A leucine on a helix, offering a greasy side chain among polar neighbours, is the most distinctive residue of this site. It belongs to the target, a stress-response A/B barrel domain-containing protein from Pseudomonadota, and the binder is a 117-residue nanobody. Every structure and binding outcome here comes from computation rather than experiment.

Target sequence: MIRHVVLIRFRSDMSEAQISAIFNELHELEGRLPGLRAITSGRSKSPEKMERGYMHGFVADFDDWDALQAYQDDLQHQNVGAKLVASAESGKEGILCFDIEVIDRAD

Starting binder: EVQLVESGGGLVQTGGSLRLSCTASGSISIFDFMGWYRQVPGTQYELVAGINSKGNTLYEDSVKGRFTISRDNAKNTLYLQMNSLKPEDTGMYYCAGFSAREFSLSWGQGTQVTVSS

Modelled complex:
């Protein structure tokens, strides 16, 4: 399983309602793209306060790297990607992407 | 740095047609997604039509069947054919290109479309 983690520093002129609307567009991909398992999104409420300004993010889980590639090639996702870059503080410098292959650990 | 310049806007009567062009200073093949956006007074930019590098298109519901987006990579140009124009289509129209590889978004300066009743 591939876990795609995206953290965003949104511009200060972006409201929580506007940010939620962007994440709702991402959630519309659930059930539409083969191999996309789930998307979760939100604002940090960490008591540790170590976000470094990346106060919002989402996690998308994929069956494999091919599913992640299909997501990256999807027109609706590309439209949302453009919105994210337009809404980020300092453009791409306000976006962190982190992809991991999830390691199965015995309980 | 790729620059985008829009043209083809103007004043037209209801039911008329316009063709918008967006010419790039370099290759548009660097863009995974290109779109036409419009700004309605008092609102954010909204996507009117989008097209990706594979030729798949996306249209806002209010323009489906009336507008056609296309791209010509050889001419480094994005087009918007606007038919059956209505007063509510009035606005400033912007061309934009998104590169996922660069996480970058390039915008044009806009072209005004005004539809009179």
């Amino acid at each position: 399983m591939i876990r795609h983690v995206v953290l965003i520093r949104f511009r200060s002129d972006m409201s929580e309602a506007q940010i939620s609307a962007i994440f709702n567009e991402l959630h519309e991909l659930e059930g539409r793209l083969p191999g996309l398992r789930a998307i979760t999104s939100g604002r940090s409420k960490s008591p540790e306060k170590m976000e470094r300004g990346y106060m919002h993010g989402f996690v998308a889980d994929f069956d494999d790297w091919d599913a992640l590639q299909a997501y990256q090639d999807d027109l609706q996702h590309q439209n949302v990607g453009a919105k994210l870059v337009a809404s980020a503080e300092s453009g791409k410098e306000g976006i962190l992407c982190f992809d991991i292959e999830v390691i199965d650990r015995a309980d | 740095e790729v620059q985008l310049v829009e043209s083809g806007g103007g004043l037209v009567q209801t039911g008329g047609s316009l063709r918008l062009s967006c010419t790039a200073s370099g290759s548009i093949s660097i863009f995974d997604f290109m779109g036409w956006y419009r700004q309605v007074p008092g609102t954010q930019y909204e996507l009117v039509a989008g097209i990706n590098s594979k030729g798949n298109t996306l249209y806002e519901d209010s323009v489906k069947g009336r507008f056609t987006i296309s791209r010509d990579n050889a001419k480094n140009t994005l087009y918007l054919q606007m038919n059956s124009l209505k007063p509510e289509d009035t606005g400033m129209y912007y061309c934009a290109g998104f590169s996922a590889r660069e996480f970058s978004l390039s915008w044009g300066q806009g072209t005004q479309v005004t539809v009179s009743s």

Numbering runs sequentially along each chain and follows no antibody scheme. At the start, the binder's Phe33 in CDR1 and Asn52 and Leu58 in CDR2 gather around that leucine, the target's Leu75. In CDR3, Phe98, Phe103 and Leu105 cover a patch around the target's Val85. Each mutant is made from and compared with the incumbent, the best binder so far.

Q: Does N56P make this binder stickier to the target?

A: No, it is predicted to be far less sticky. Asn56 in CDR2 only grazes the target's Leu75, yet with proline there the binder cannot be placed reliably. So faint a contact hardly explains the loss; proline's rigid backbone may distort the loop. The starting design remains the incumbent.

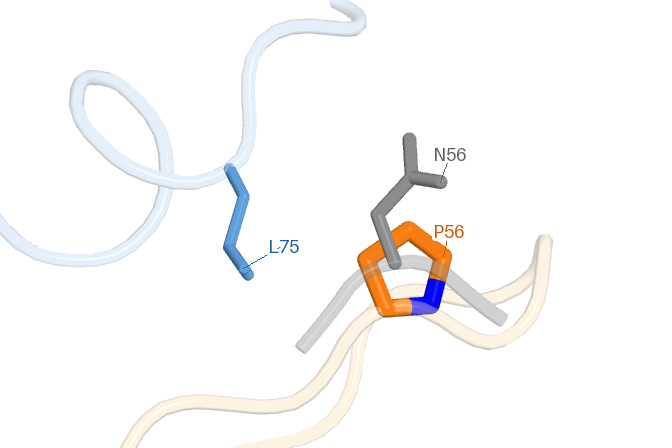
N56P beside the target's Leu75, with the old side chain gray, the new one orange and the target blue. Each close-up shows one of several predicted models, with close polar atoms joined by dashes; the text goes by what most predictions agree on, which may be fewer bonds.

Q: What do F98L and F103L together do to the interaction?

A: They tighten the modelled interaction, and this mutant becomes the incumbent. In CDR3, Leu98 keeps the target's Ala82 and Val85 but gives up Gly81. Leu103 keeps the target's Lys92 and trades Val85 and Cys97 for Ile95. The binder's Phe33 also reaches the target's Ala82. Smaller hydrophobic side chains may settle more easily here, though this pair alone cannot show which change matters.

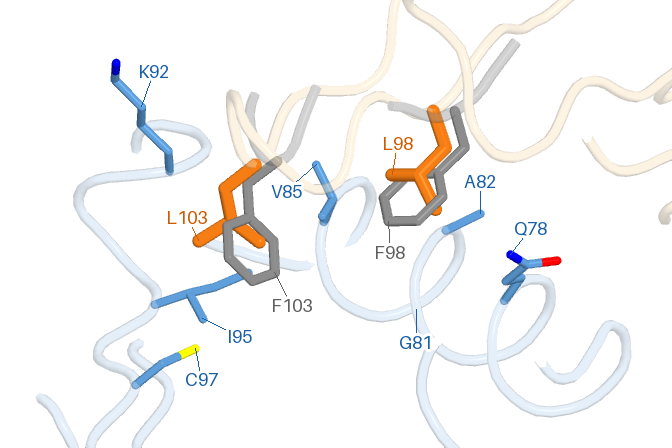
F98L and F103L with target residues including Ala82, Val85, Lys92, Ile95 and Cys97.

Q: What is the binding outcome of L103I with L105G?

A: A predicted reduction, so the incumbent stays. Ile103 meets the target's Cys97 in place of Lys92 and Ile95. Leu105 covers the target's Ala82, Val85 and Ala86, whereas glycine merely brushes Val85. The binder's Leu98 loses its packing, and its Asn52 loses a hydrogen bond to the target's Gln78. New contacts from framework Tyr37 to the target's Asn79 and Ala82 apparently cannot make up for the thinner hydrophobic cover.

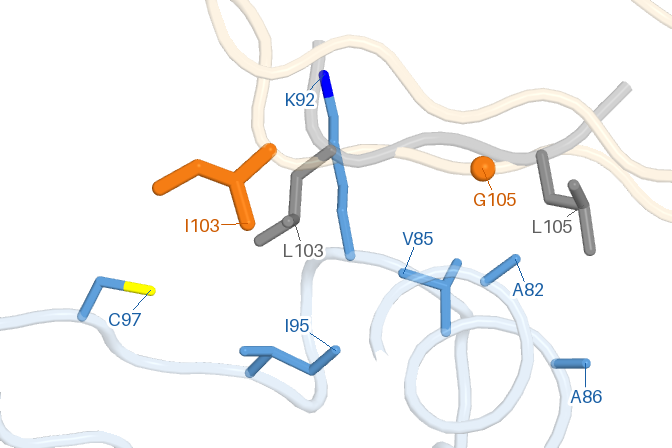
L103I and L105G with the target's Ala82, Val85, Ala86, Lys92, Ile95 and Cys97.

Q: Is there any reason to worry about L103W with L105Y?

A: Yes, binding is predicted to worsen greatly, and neither change is kept. Trp103 scarcely reaches the target's Lys92 and misses Ile95, while Tyr105 rests only on the target's Val85. The binder's Leu98 shifts from the target's Val85 toward Gly81, and its Asn52 again loses the hydrogen bond. These large rings probably fit poorly where the leucines sit.

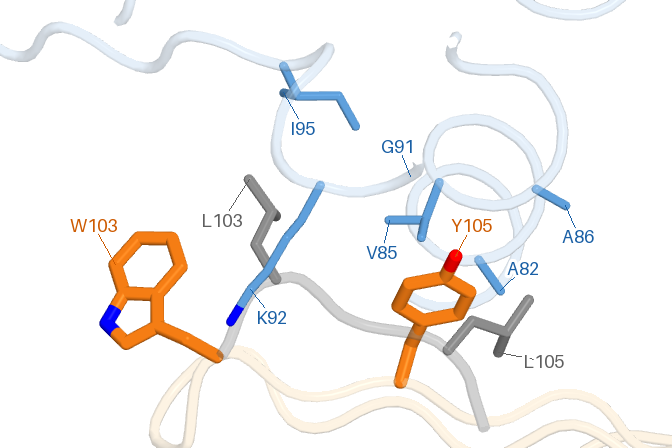
L103W and L105Y with target residues including Ala82, Val85, Ala86, Lys92 and Ile95.

Q: True or false: F33I with L58W boosts affinity for the target.

A: False; predicted affinity falls sharply, and the incumbent stands. The binder's Phe33 spans the target's Leu75, Gln78, Asn79 and Ala82, and its Leu58 shares Leu75 and Asn79. The mutant has no dependable bound arrangement to inspect. Losing the flat ring, crowding the helix with tryptophan, or both could be responsible.

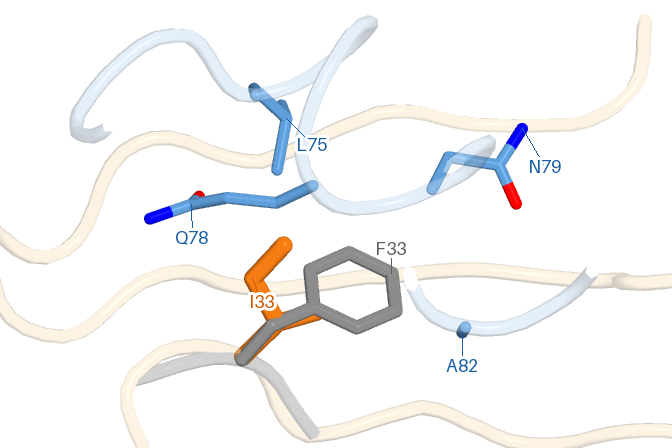
F33I laid onto the earlier design's pose, with the target's Leu75, Gln78, Asn79 and Ala82.

Q: Is binding lower or higher after N56E?

A: Higher, by prediction, and Glu56 joins the incumbent. Like asparagine, it skims the target's Leu75, and it now lightly meets Asp73 as well. Meanwhile the binder's Lys54 loses its salt bridge to that aspartate. A lost ion pair and an acid near another acid would usually be unwelcome, so the contacts do not explain this gain.

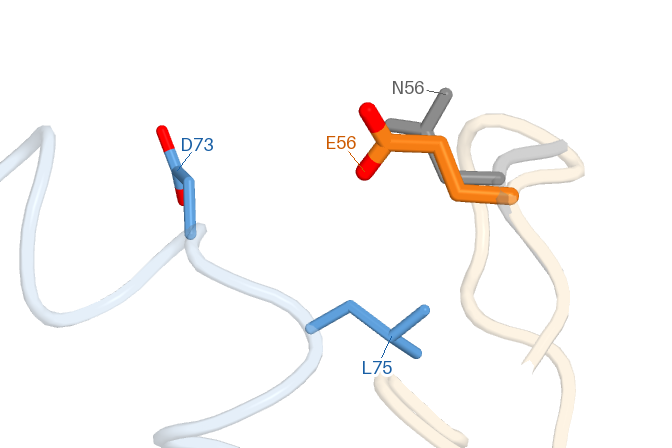
N56E beside the target's Asp73 and Leu75.

Q: Does L105F make the binder stickier?

A: No, it is computed to be less sticky, so Leu105 stays. In the incumbent, that leucine lies against the target's Val85 and Ala86. Phenylalanine keeps both and adds Ala82, but the binder's Leu103 loses the contact it has by now with the target's Val85. The ring may win its extra reach at its neighbour's expense.

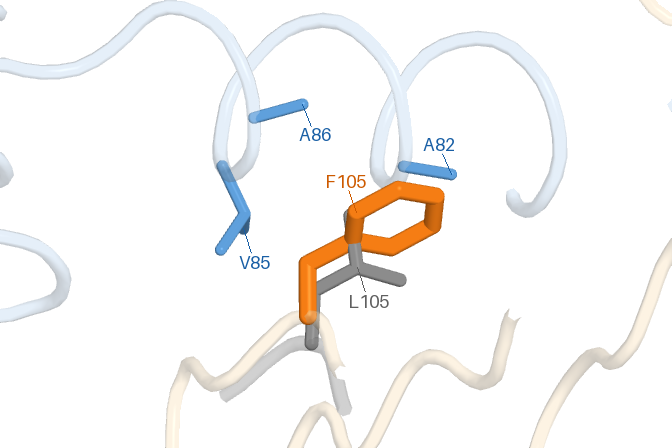
L105F with the target's Ala82, Val85 and Ala86.

Q: Say what T57M with L105D does to the interaction.

A: It loosens the modelled interaction greatly, and both changes are dropped. Position 57 in CDR2 hardly meets the target's Leu75 with either side chain. Asp105 keeps the target's Val85 but loses Ala86, and the binder's Leu98 packing and Asn52 hydrogen bond disappear, although framework Tyr37 and Tyr45 gain contacts. A charge against a nonpolar patch is the likelier cause, but it is not tested alone.

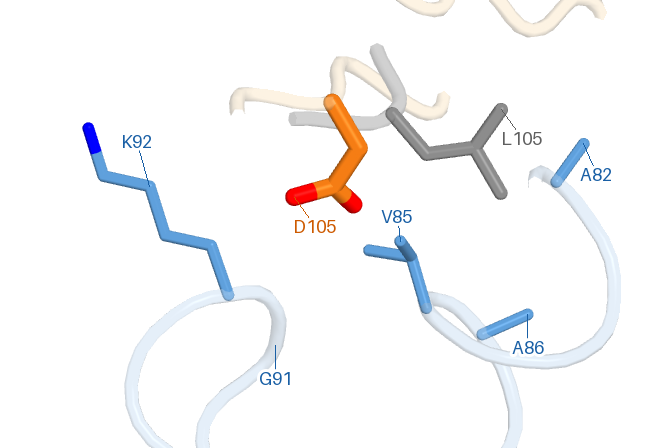
L105D with target residues including Ala82, Val85, Ala86 and Lys92.

Q: What is the binding outcome of L98F?

A: No meaningful shift is predicted, and the incumbent keeps Leu98. The restored ring meets the target's Gly81 and Ala82, where leucine meets Ala82 and Val85. The target's Ala82 also gains the binder's Leu105 and loses its Phe33. These trades seem to cancel, which hints that F103L supplies the earlier paired gain, although Glu56 is now present too.

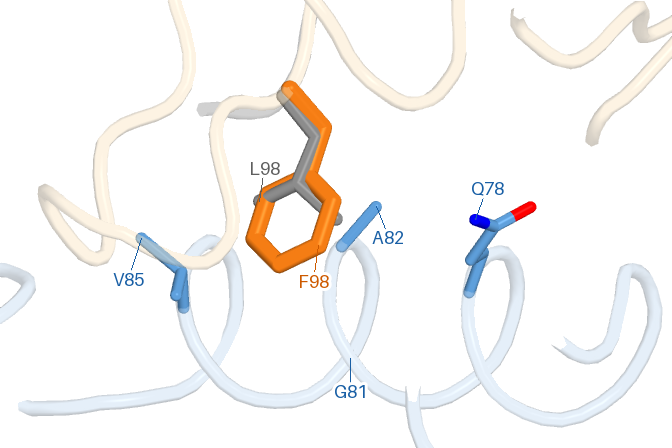
L98F with the target's Gln78, Gly81, Ala82 and Val85.

Q: Is there any reason to worry about F33Y?

A: Yes, binding is predicted to worsen, so Phe33 stays. Tyrosine keeps the target's Leu75, Gln78, Asn79 and Ala82, and even adds a hydrogen bond to Asn79. The contacts alone do not account for the decline. Possibly, stripping water from the hydroxyl costs more than the new bond repays.

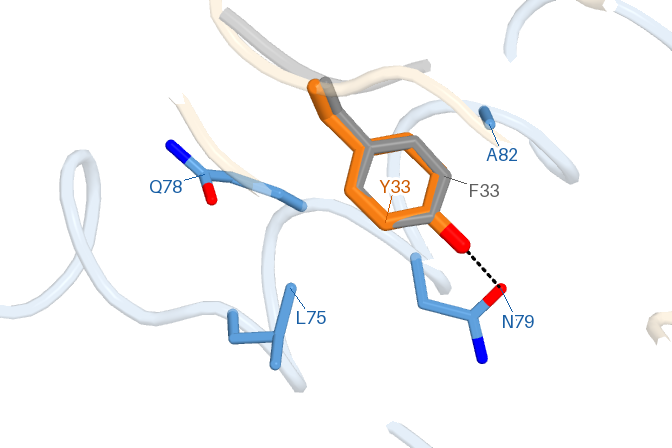
F33Y with the target's Leu75, Gln78, Asn79 and Ala82.

Q: True or false: D32N with L58G raises the binder's affinity.

A: False; expected affinity drops steeply, and the mutant is set aside. Position 32 in CDR1 stays at the fringe of the target's Gln78, while Gly58 gives up leucine's close fit against the target's Leu75. The binder's Asn52 switches its hydrogen bond from the target's Gln78 to the backbone of Asp73, and framework Leu47 meets the target's Asn79. Uncovering Leu75 plausibly hurts, though D32N may contribute.

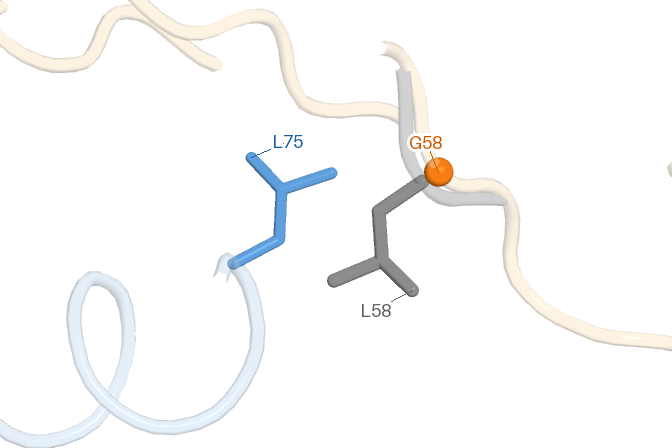
L58G beside the target's Leu75, with the old binder laid onto the new pose.

Q: Is binding lower or higher after F33Q with T57F?

A: Far lower, as modelled, and the incumbent is unchanged. Beforehand, Phe33 lies broadly across the target's helix and Thr57 only brushes the target's Leu75; afterwards, no trustworthy complex emerges. A polar glutamine is probably a poor substitute for the ring, in keeping with the other mutants at 33, but added bulk at 57 cannot be excluded.

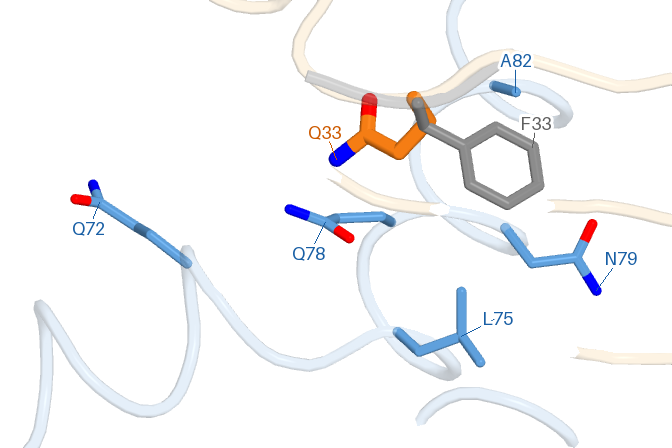
F33Q laid onto the earlier design's pose, with target residues including Leu75, Gln78, Asn79 and Ala82.

Q: Do S29L and A100V make the binder stickier?

A: No, it is predicted to be about equally sticky, and neither is kept. Positions 29 in CDR1 and 100 in CDR3 make no lasting contact with the target before or after. The binder's Leu98 slips off the target's Val85 without evident cost. Extra hydrophobic bulk seems to offer little where it does not reach the target.

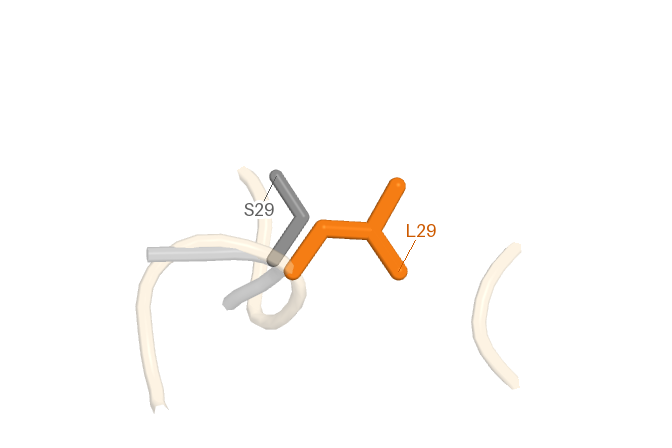
S29L, with no target residue near enough to draw.

Q: Say what T57S does to the interaction.

A: Nothing notable; the computed interaction holds, and Thr57 stays. Both side chains just graze the target's Leu75, so threonine's extra methyl group appears to do little at this interface.

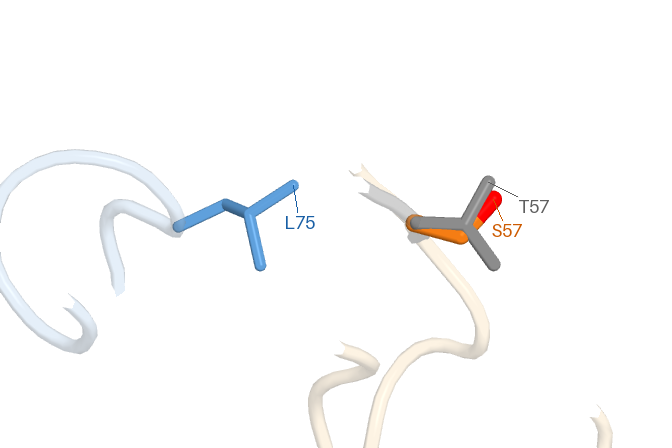
T57S beside the target's Leu75.

Q: What is the binding outcome of D32P?

A: A predicted reduction, so Asp32 is retained. Aspartate and proline alike make only glancing contact with the target's Gln78, which leaves the result unexplained by contacts. Proline may constrain CDR1 next to Phe33, or the lost charge may matter, as it also could in the mutant carrying D32N.

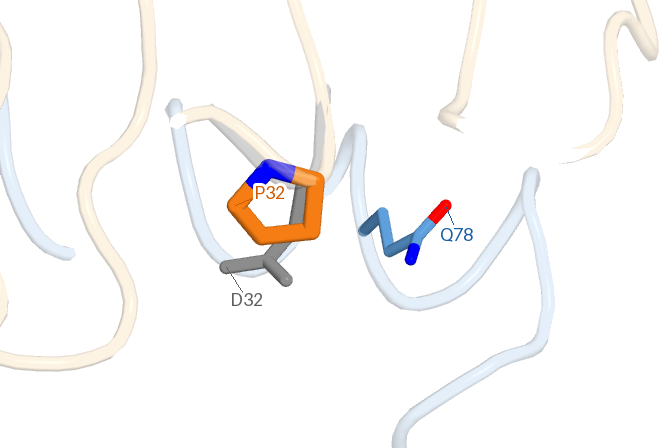
D32P beside the target's Gln78.

Q: Is there any reason to worry about L98F with S99R?

A: No, the pair is predicted to enhance binding, and this mutant becomes the incumbent. Phe98 keeps leucine's contacts with the target's Ala82 and Val85 and adds Gly81. Framework Gln44 gains a hydrogen bond to the target's Gln18, while the binder's Phe33 lets go of the target's Ala82. Neither serine nor arginine at 99 in CDR3 touches the target steadily. Since L98F alone is neutral, Arg99 seems to help indirectly, perhaps through loop shape or charge, and it may need Phe98 to do so.

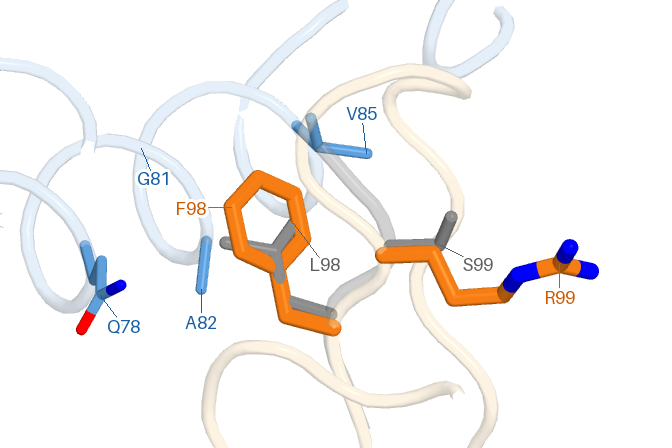
L98F and S99R with the target's Gln78, Gly81, Ala82 and Val85.

The best design overall carries N56E, S99R and F103L, with position 98 back at its original phenylalanine. It is predicted to bind far better than the start, through a confidently modelled interface.

Final binder: EVQLVESGGGLVQTGGSLRLSCTASGSISIFDFMGWYRQVPGTQYELVAGINSKGETLYEDSVKGRFTISRDNAKNTLYLQMNSLKPEDTGMYYCAGFRARELSLSWGQGTQVTVSS

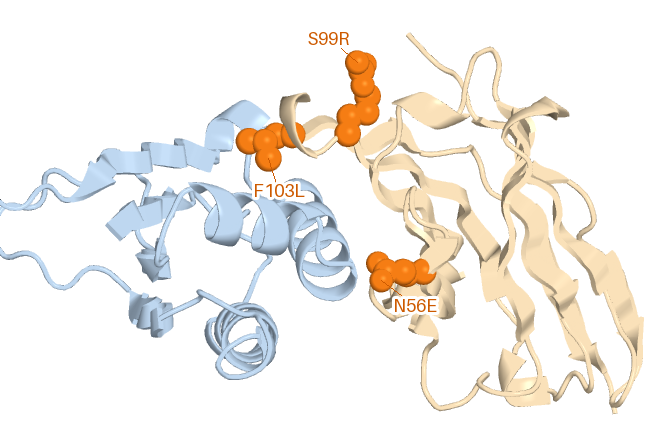
The whole final complex, with the target pale blue, the binder pale orange and side chains that differ from the start as orange spheres.

For this target, the predictions favor well-fitted hydrophobic cover over neighbouring patches. Around the target's Leu75, Gln78 and Asn79, they favor a binder with phenylalanine at 33, leucine at 58 and Asn52 hydrogen-bonded to Gln78. From the target's Gly81 to Ala86, and across to Lys92 and Ile95, they favor leucines at binder positions 103 and 105, with leucine or phenylalanine at 98. The best combination pairs Phe98 with Arg99 and includes Glu56, although direct contacts explain neither charged residue's benefit.

The predictions disfavor proline at binder positions 32 and 56, tyrosine at 33 and phenylalanine at 105. Paired changes also caution against removing the ring at 33, glycine or tryptophan at 58, a bulky aromatic at 103, and glycine, aspartate or tyrosine at 105. On this surface, an added contact or hydrogen bond does not by itself mean stronger predicted binding.